# Shaping a nanobody against a bacterial Holliday junction resolvase

Target resolvase: MAKGNYYKYKTKKFFEEQGYSVDFLERTYRVYAKGKLIPVKKDVFASDVLAMGNGEIIFVQVKGGKSTTGINIKKAIEEFNKYPFPDYVKRIIVIWRERAREPELLEVNNETLNTTTGNT

Starting nanobody: QVQLQESGGGLVQAGESLRLSCAASGGIDSVNTMGWFRQAPGKEREFVASILLILSSTYAMDFVKGRFTISRDNSKNTLYLQMNSLKPEDTAVYYCAASRSPRLKPTEDEYAYWGQGTQVTVSS

The site combines a target helix bearing Phe14, Phe15 and Gln18 with strands bearing Ile92 and Leu105, flanked by acidic Glu102 and Glu104. The nanobody approaches through its CDR2 and CDR3 loops. Numbering is sequential along each chain, without an antibody scheme.

Every structure and effect on binding here is computed, not measured. Each round mutates the parent, the best nanobody so far.

## The CDR2 and CDR3 contacts

Problem 1. Binder Ser57 hydrogen-bonds to target Gln18, and binder Arg103 forms a salt bridge with target Glu104. What does Ser57→Val + Arg103→Glu do?

Solution. The pair is predicted to impair binding severely, leaving no reliable pose. Valine lacks the hydroxyl, and glutamate brings negative charge to an acidic patch. Either could be responsible.

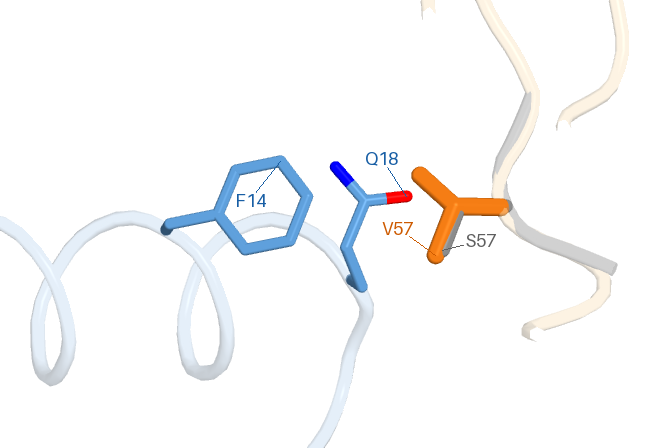
Ser57→Val on the parent's pose near target Phe14 and Gln18, with the old side chain gray, the new one orange and target residues blue. In every panel, a dashed line is a polar contact in that particular model; the text counts only contacts that most of the models share.

Problem 2. Binder Leu55 rests against target Phe15 and Leu105, while binder Lys105 has a backbone hydrogen bond to target Glu102. How does Leu55→Ala + Lys105→Leu fare?

Solution. It ranks far worse and cannot be placed with confidence. Alanine probably leaves a hydrophobic surface poorly covered, though the two mutations are not separated.

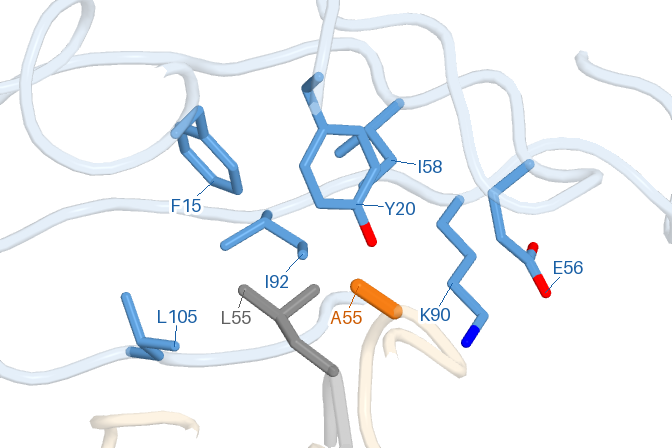
Leu55→Ala among target residues including Phe15, Ile92 and Leu105.

Problem 3. Binder Leu52 grazes target Leu105, and binder Arg103 contacts target Glu102 and Glu104. What follows from Leu52→Ile + Arg103→Asp?

Solution. The variant is predicted to bind far worse, with no dependable pose. Repulsion between acids is again plausible, but isoleucine may contribute.

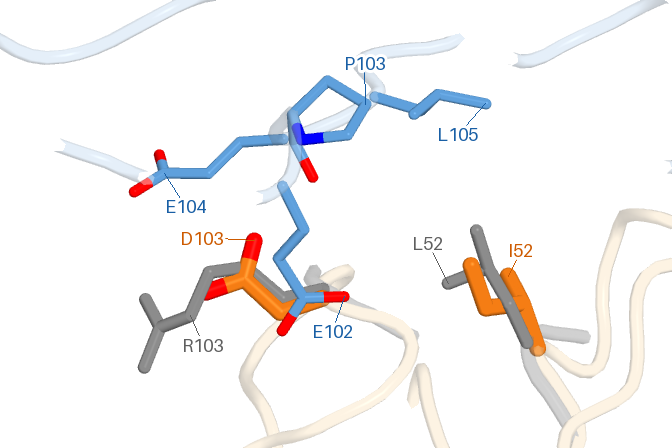
Leu52→Ile + Arg103→Asp on the parent's pose, beside target Glu102 through Leu105.

Problem 4. Binder Thr58 has no lasting target contact, while binder Arg103 pairs with target Glu104. What about Thr58→Asp + Arg103→Gln?

Solution. This is expected to hurt binding, and the pose is uncertain. Neutral glutamine cannot form a salt bridge. All three replacements suggest that arginine's charge matters in this pose, although each comes with a second mutation.

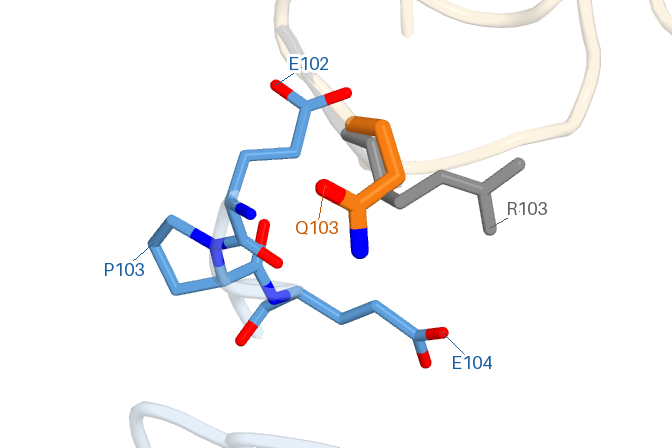
Arg103→Gln on the parent's pose, with target Glu102, Pro103 and Glu104.

Problem 5. Binder Lys105 meets target Glu102 through a backbone hydrogen bond. Does Lys105→Arg, which keeps the charge, matter?

Solution. It ranks about the same, so the parent stays. The pose shifts, and the new arginine has no steady partner. CDR3 loses backbone hydrogen bonds and its salt bridge, while binder Leu55 reaches target Tyr20 and binder Ser56 hydrogen-bonds to target Glu56. The gains and losses may cancel.

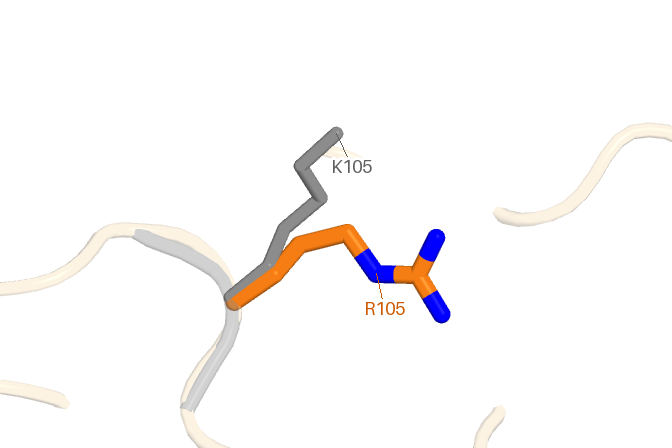
Lys105→Arg, with the parent laid onto the new pose and no target residue close enough to draw.

Problem 6. Binder Ser57 lies against target Gln18 and hydrogen-bonds to it. What does Ser57→Leu do alone?

Solution. It is predicted to bind worse, without a trustworthy pose. In this parent, a small polar side chain seems to suit the glutamine better than a bulky nonpolar one.

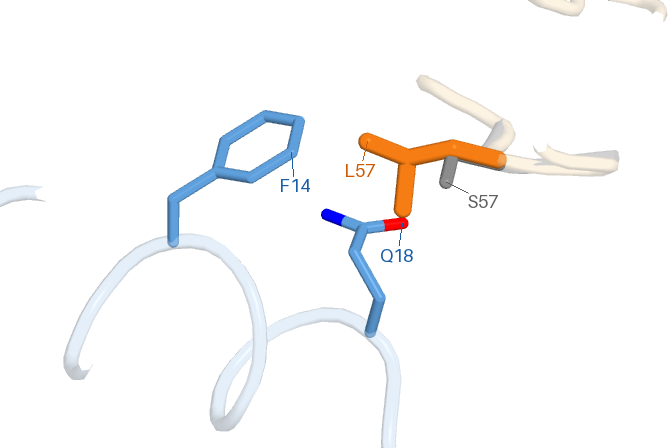
Ser57→Leu on the parent's pose, near target Phe14 and Gln18.

## Around the target's acidic loop and helix

Problem 7. Binder Pro102 sits against target Glu104 and pairs backbone to backbone with target Leu105. What happens with Pro102→Val?

Solution. It is predicted to improve binding and is carried forward. In a shifted pose, valine contacts target Phe14, Glu102, Pro103 and Leu105. Target Glu102 takes a backbone hydrogen bond from it and also bonds to binder Ser101. Replacing proline frees a backbone NH and relaxes the loop's geometry, which may outweigh losing the Arg103 salt bridge and Ser57 hydrogen bond on the binder.

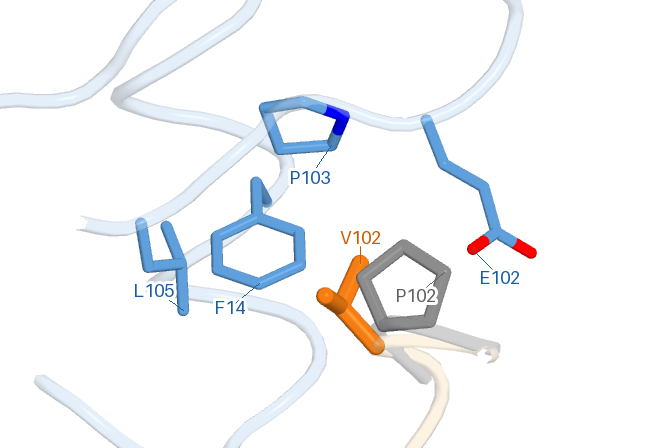
Pro102→Val, with the parent laid onto the new pose, near target Phe14, Glu102, Pro103 and Leu105.

Problem 8. Binder Ser57 now only brushes target Gln18, Tyr20 and Asn54. How does Ser57→Met fare?

Solution. It ranks far worse, and no convincing pose emerges. Perhaps this arrangement has no room for a long side chain, though such light contacts do not explain the size of the drop.

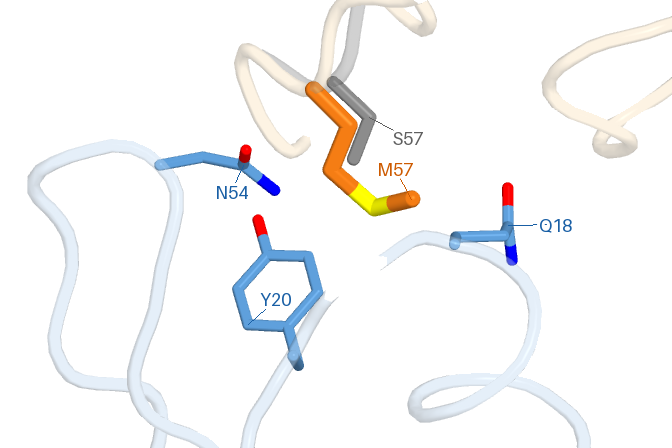
Ser57→Met near target Gln18, Tyr20 and Asn54.

Problem 9. Binder Ser101 hydrogen-bonds to target Glu102, and binder Leu104 skims target Gln18. What does Ser101→Asp + Leu104→Phe bring?

Solution. The pair is expected to hurt binding greatly, and its placement is unresolved. Aspartate probably repels the glutamate that serine bonds to, while phenylalanine's bulk could add a cost of its own.

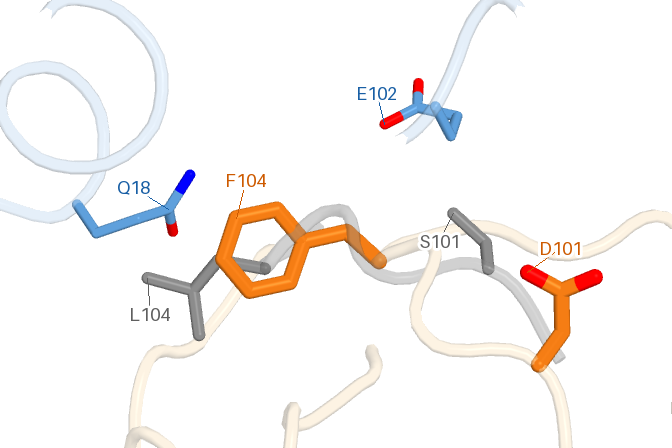
Ser101→Asp + Leu104→Phe, with target Gln18 and Glu102.

## The rim of the interface

Problem 10. Binder Asp29, in CDR1, has no persistent contact with the target. Does Asp29→Ser change anything?

Solution. Predicted binding is essentially unchanged, and the mutation is not kept. Serine finds no steady partner either, so this position probably contributes little.

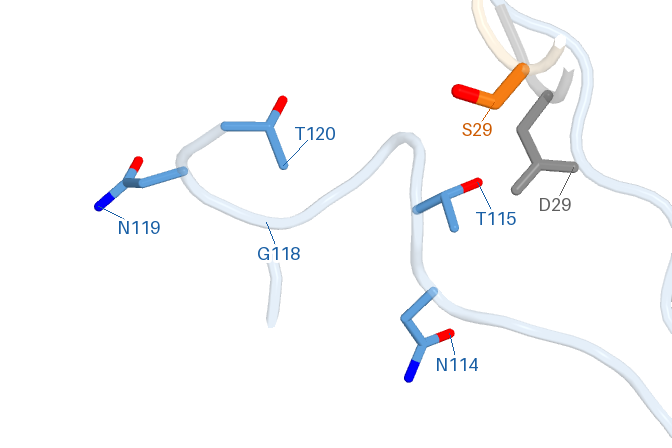
Asp29→Ser near the target's tail, including Asn114, Thr115 and Asn119.

Problem 11. Binder Leu104 only just reaches target Gln18. What about Leu104→Arg?

Solution. The variant is predicted to bind better and becomes the parent. Arginine settles against target Gln18 and makes a backbone hydrogen bond to it, while binder Ser57 bonds to that glutamine's backbone. A long side chain with a polar tip likely suits this edge, even though binder Arg72 now approaches the similarly charged target Lys90.

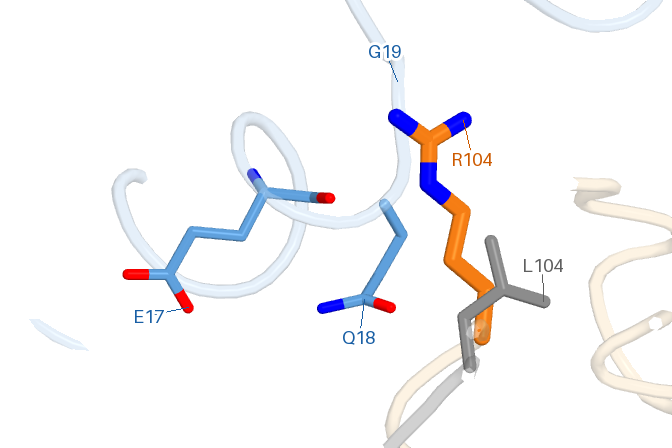
Leu104→Arg beside target Glu17, Gln18 and Gly19.

## The hydrophobic surface between helix and strands

Problem 12. Binder Leu52 now touches target Gln18. Binder Leu55 nestles among target Phe15, Gln18, Tyr20 and Leu105, with a backbone hydrogen bond to that tyrosine. What does Leu52→Tyr + Leu55→Phe do?

Solution. It is predicted to impair binding sharply, with no reliable pose. Rigid aromatic rings may crowd a space that fits leucine, but neither can be singled out.

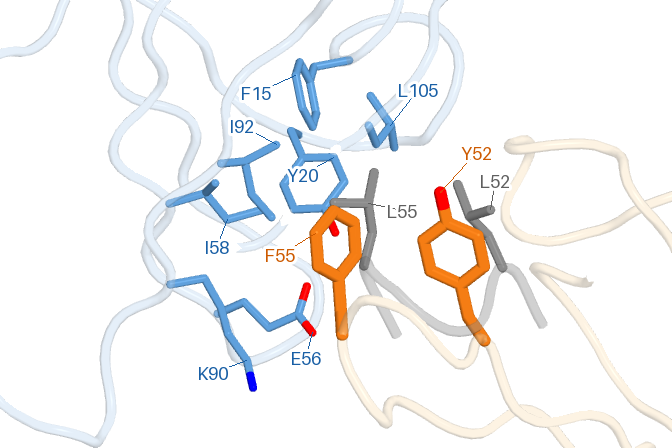
Leu52→Tyr + Leu55→Phe among target residues including Phe15, Tyr20, Ile92 and Leu105.

Problem 13. Binder Ile54 lies against target Ile92, Leu105 and Glu107, with a backbone hydrogen bond to target Lys90. How does Ile54→Val, one carbon smaller, compare?

Solution. It ranks worse. Valine keeps target Leu105 and Glu107 but loses Ile92 and Lys90. Binder Leu55 gains target Ile58 while leaving target Phe15 and Tyr20. New hydrogen bonds from binder Ser57 and Arg104 apparently do not repay the lost packing.

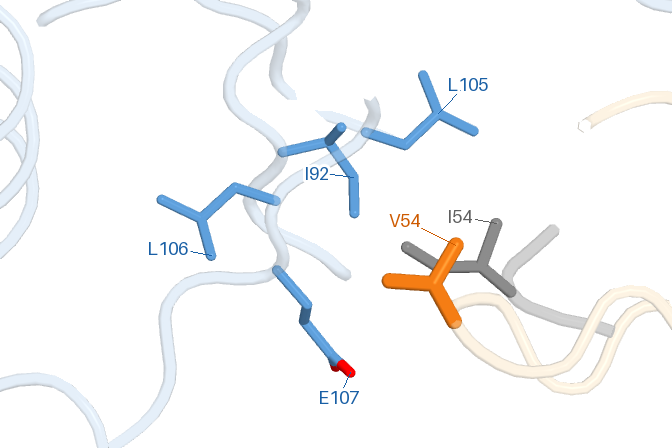
Ile54→Val with target Ile92, Leu105, Leu106 and Glu107.

Problem 14. Binder Leu55 contacts target Phe15, Gln18, Tyr20 and Leu105. What is the effect of Leu55→Asp?

Solution. Predicted binding is far worse, and the nanobody has no well-defined placement. Burying a carboxylate among mostly nonpolar neighbors probably strips away its water without supplying a partner.

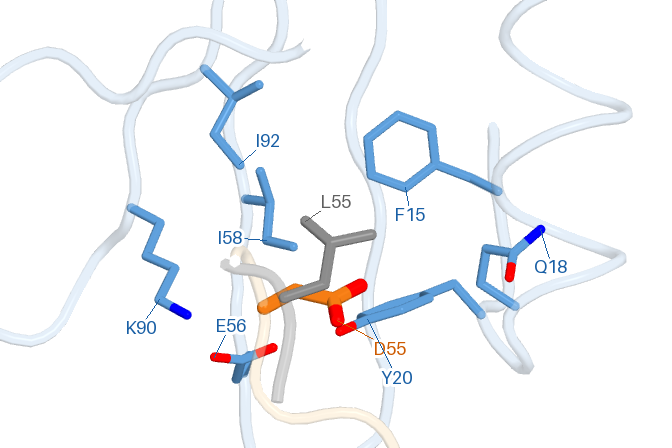
Leu55→Asp on the parent's pose, near target residues including Phe15, Gln18, Tyr20 and Ile92.

Problem 15. Binder Ser57 hydrogen-bonds to the backbone of target Gln18, and binder Val102 touches target Phe14, Glu102, Pro103 and Leu105. What comes of Ser57→Met + Val102→Leu?

Solution. The pair is expected to help binding, and both mutations are kept. The pose shifts, laying methionine across target Phe14, Phe15, Gln18 and Leu105. The new leucine runs along target Glu104, Leu105 and Leu106, pairing backbones with Leu105. Binder Leu55 trades target Tyr20 for Ile58 and Lys90, and binder Ile54 loses its backbone hydrogen bond.

Methionine alone ranks far worse in round 8, so its value seems to depend on context. The shift may open a nonpolar surface to it. However, Val102→Leu is never tested alone, and this parent also carries Arg104, so no single mutation earns the credit.

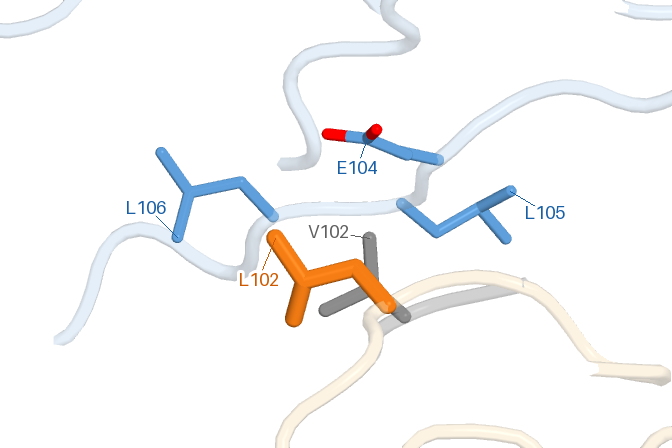
Val102→Leu, with the parent laid onto the new pose, beside target Glu104, Leu105 and Leu106.

## The whole interface

The best design comes from round 15 and differs from the start by Ser57→Met + Pro102→Leu + Leu104→Arg. It is predicted to bind far better than the starting nanobody, with moderate confidence in the modelled interface.

Final nanobody: QVQLQESGGGLVQAGESLRLSCAASGGIDSVNTMGWFRQAPGKEREFVASILLILSMTYAMDFVKGRFTISRDNSKNTLYLQMNSLKPEDTAVYYCAASRSLRRKPTEDEYAYWGQGTQVTVSS

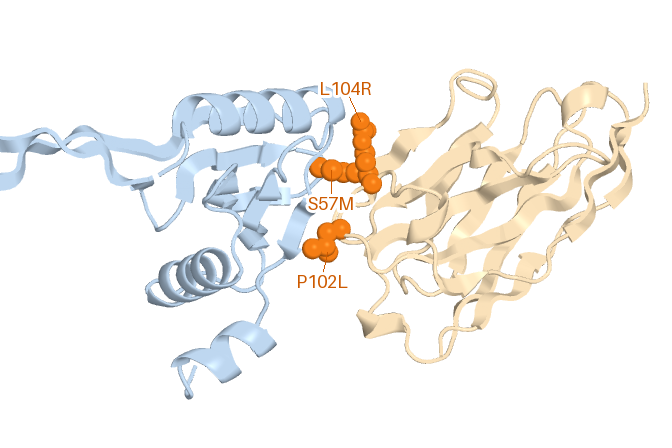
The final complex, with the target pale blue, the binder pale orange and side chains that differ from the start as orange spheres.

What does this target want from a binder? In CDR2, the predictions favor nonpolar, nonaromatic side chains: binder Leu52 on target Leu105, binder Ile54 on target Ile92, and binder Leu55 among target Phe15, Ile58 and Ile92. Binder Met57 extends this cover over the helix, but is favored only in the design that also has Leu102 and Arg104. In the other backgrounds tested, serine ranks better.

In CDR3, they favor a nonpolar residue at binder position 102, with leucine pairing its backbone to target Leu105, followed by two positive charges. Binder Arg103 forms a salt bridge with target Glu104, while binder Arg104 forms one with target Glu102 and hydrogen-bonds to target Gln18.

The predictions disfavor shortening binder Ile54 or putting an acid at binder position 55. Less directly, paired mutations argue against acids at binder positions 101 and 103, alanine at 55, and aromatic rings at 52 and 55 together.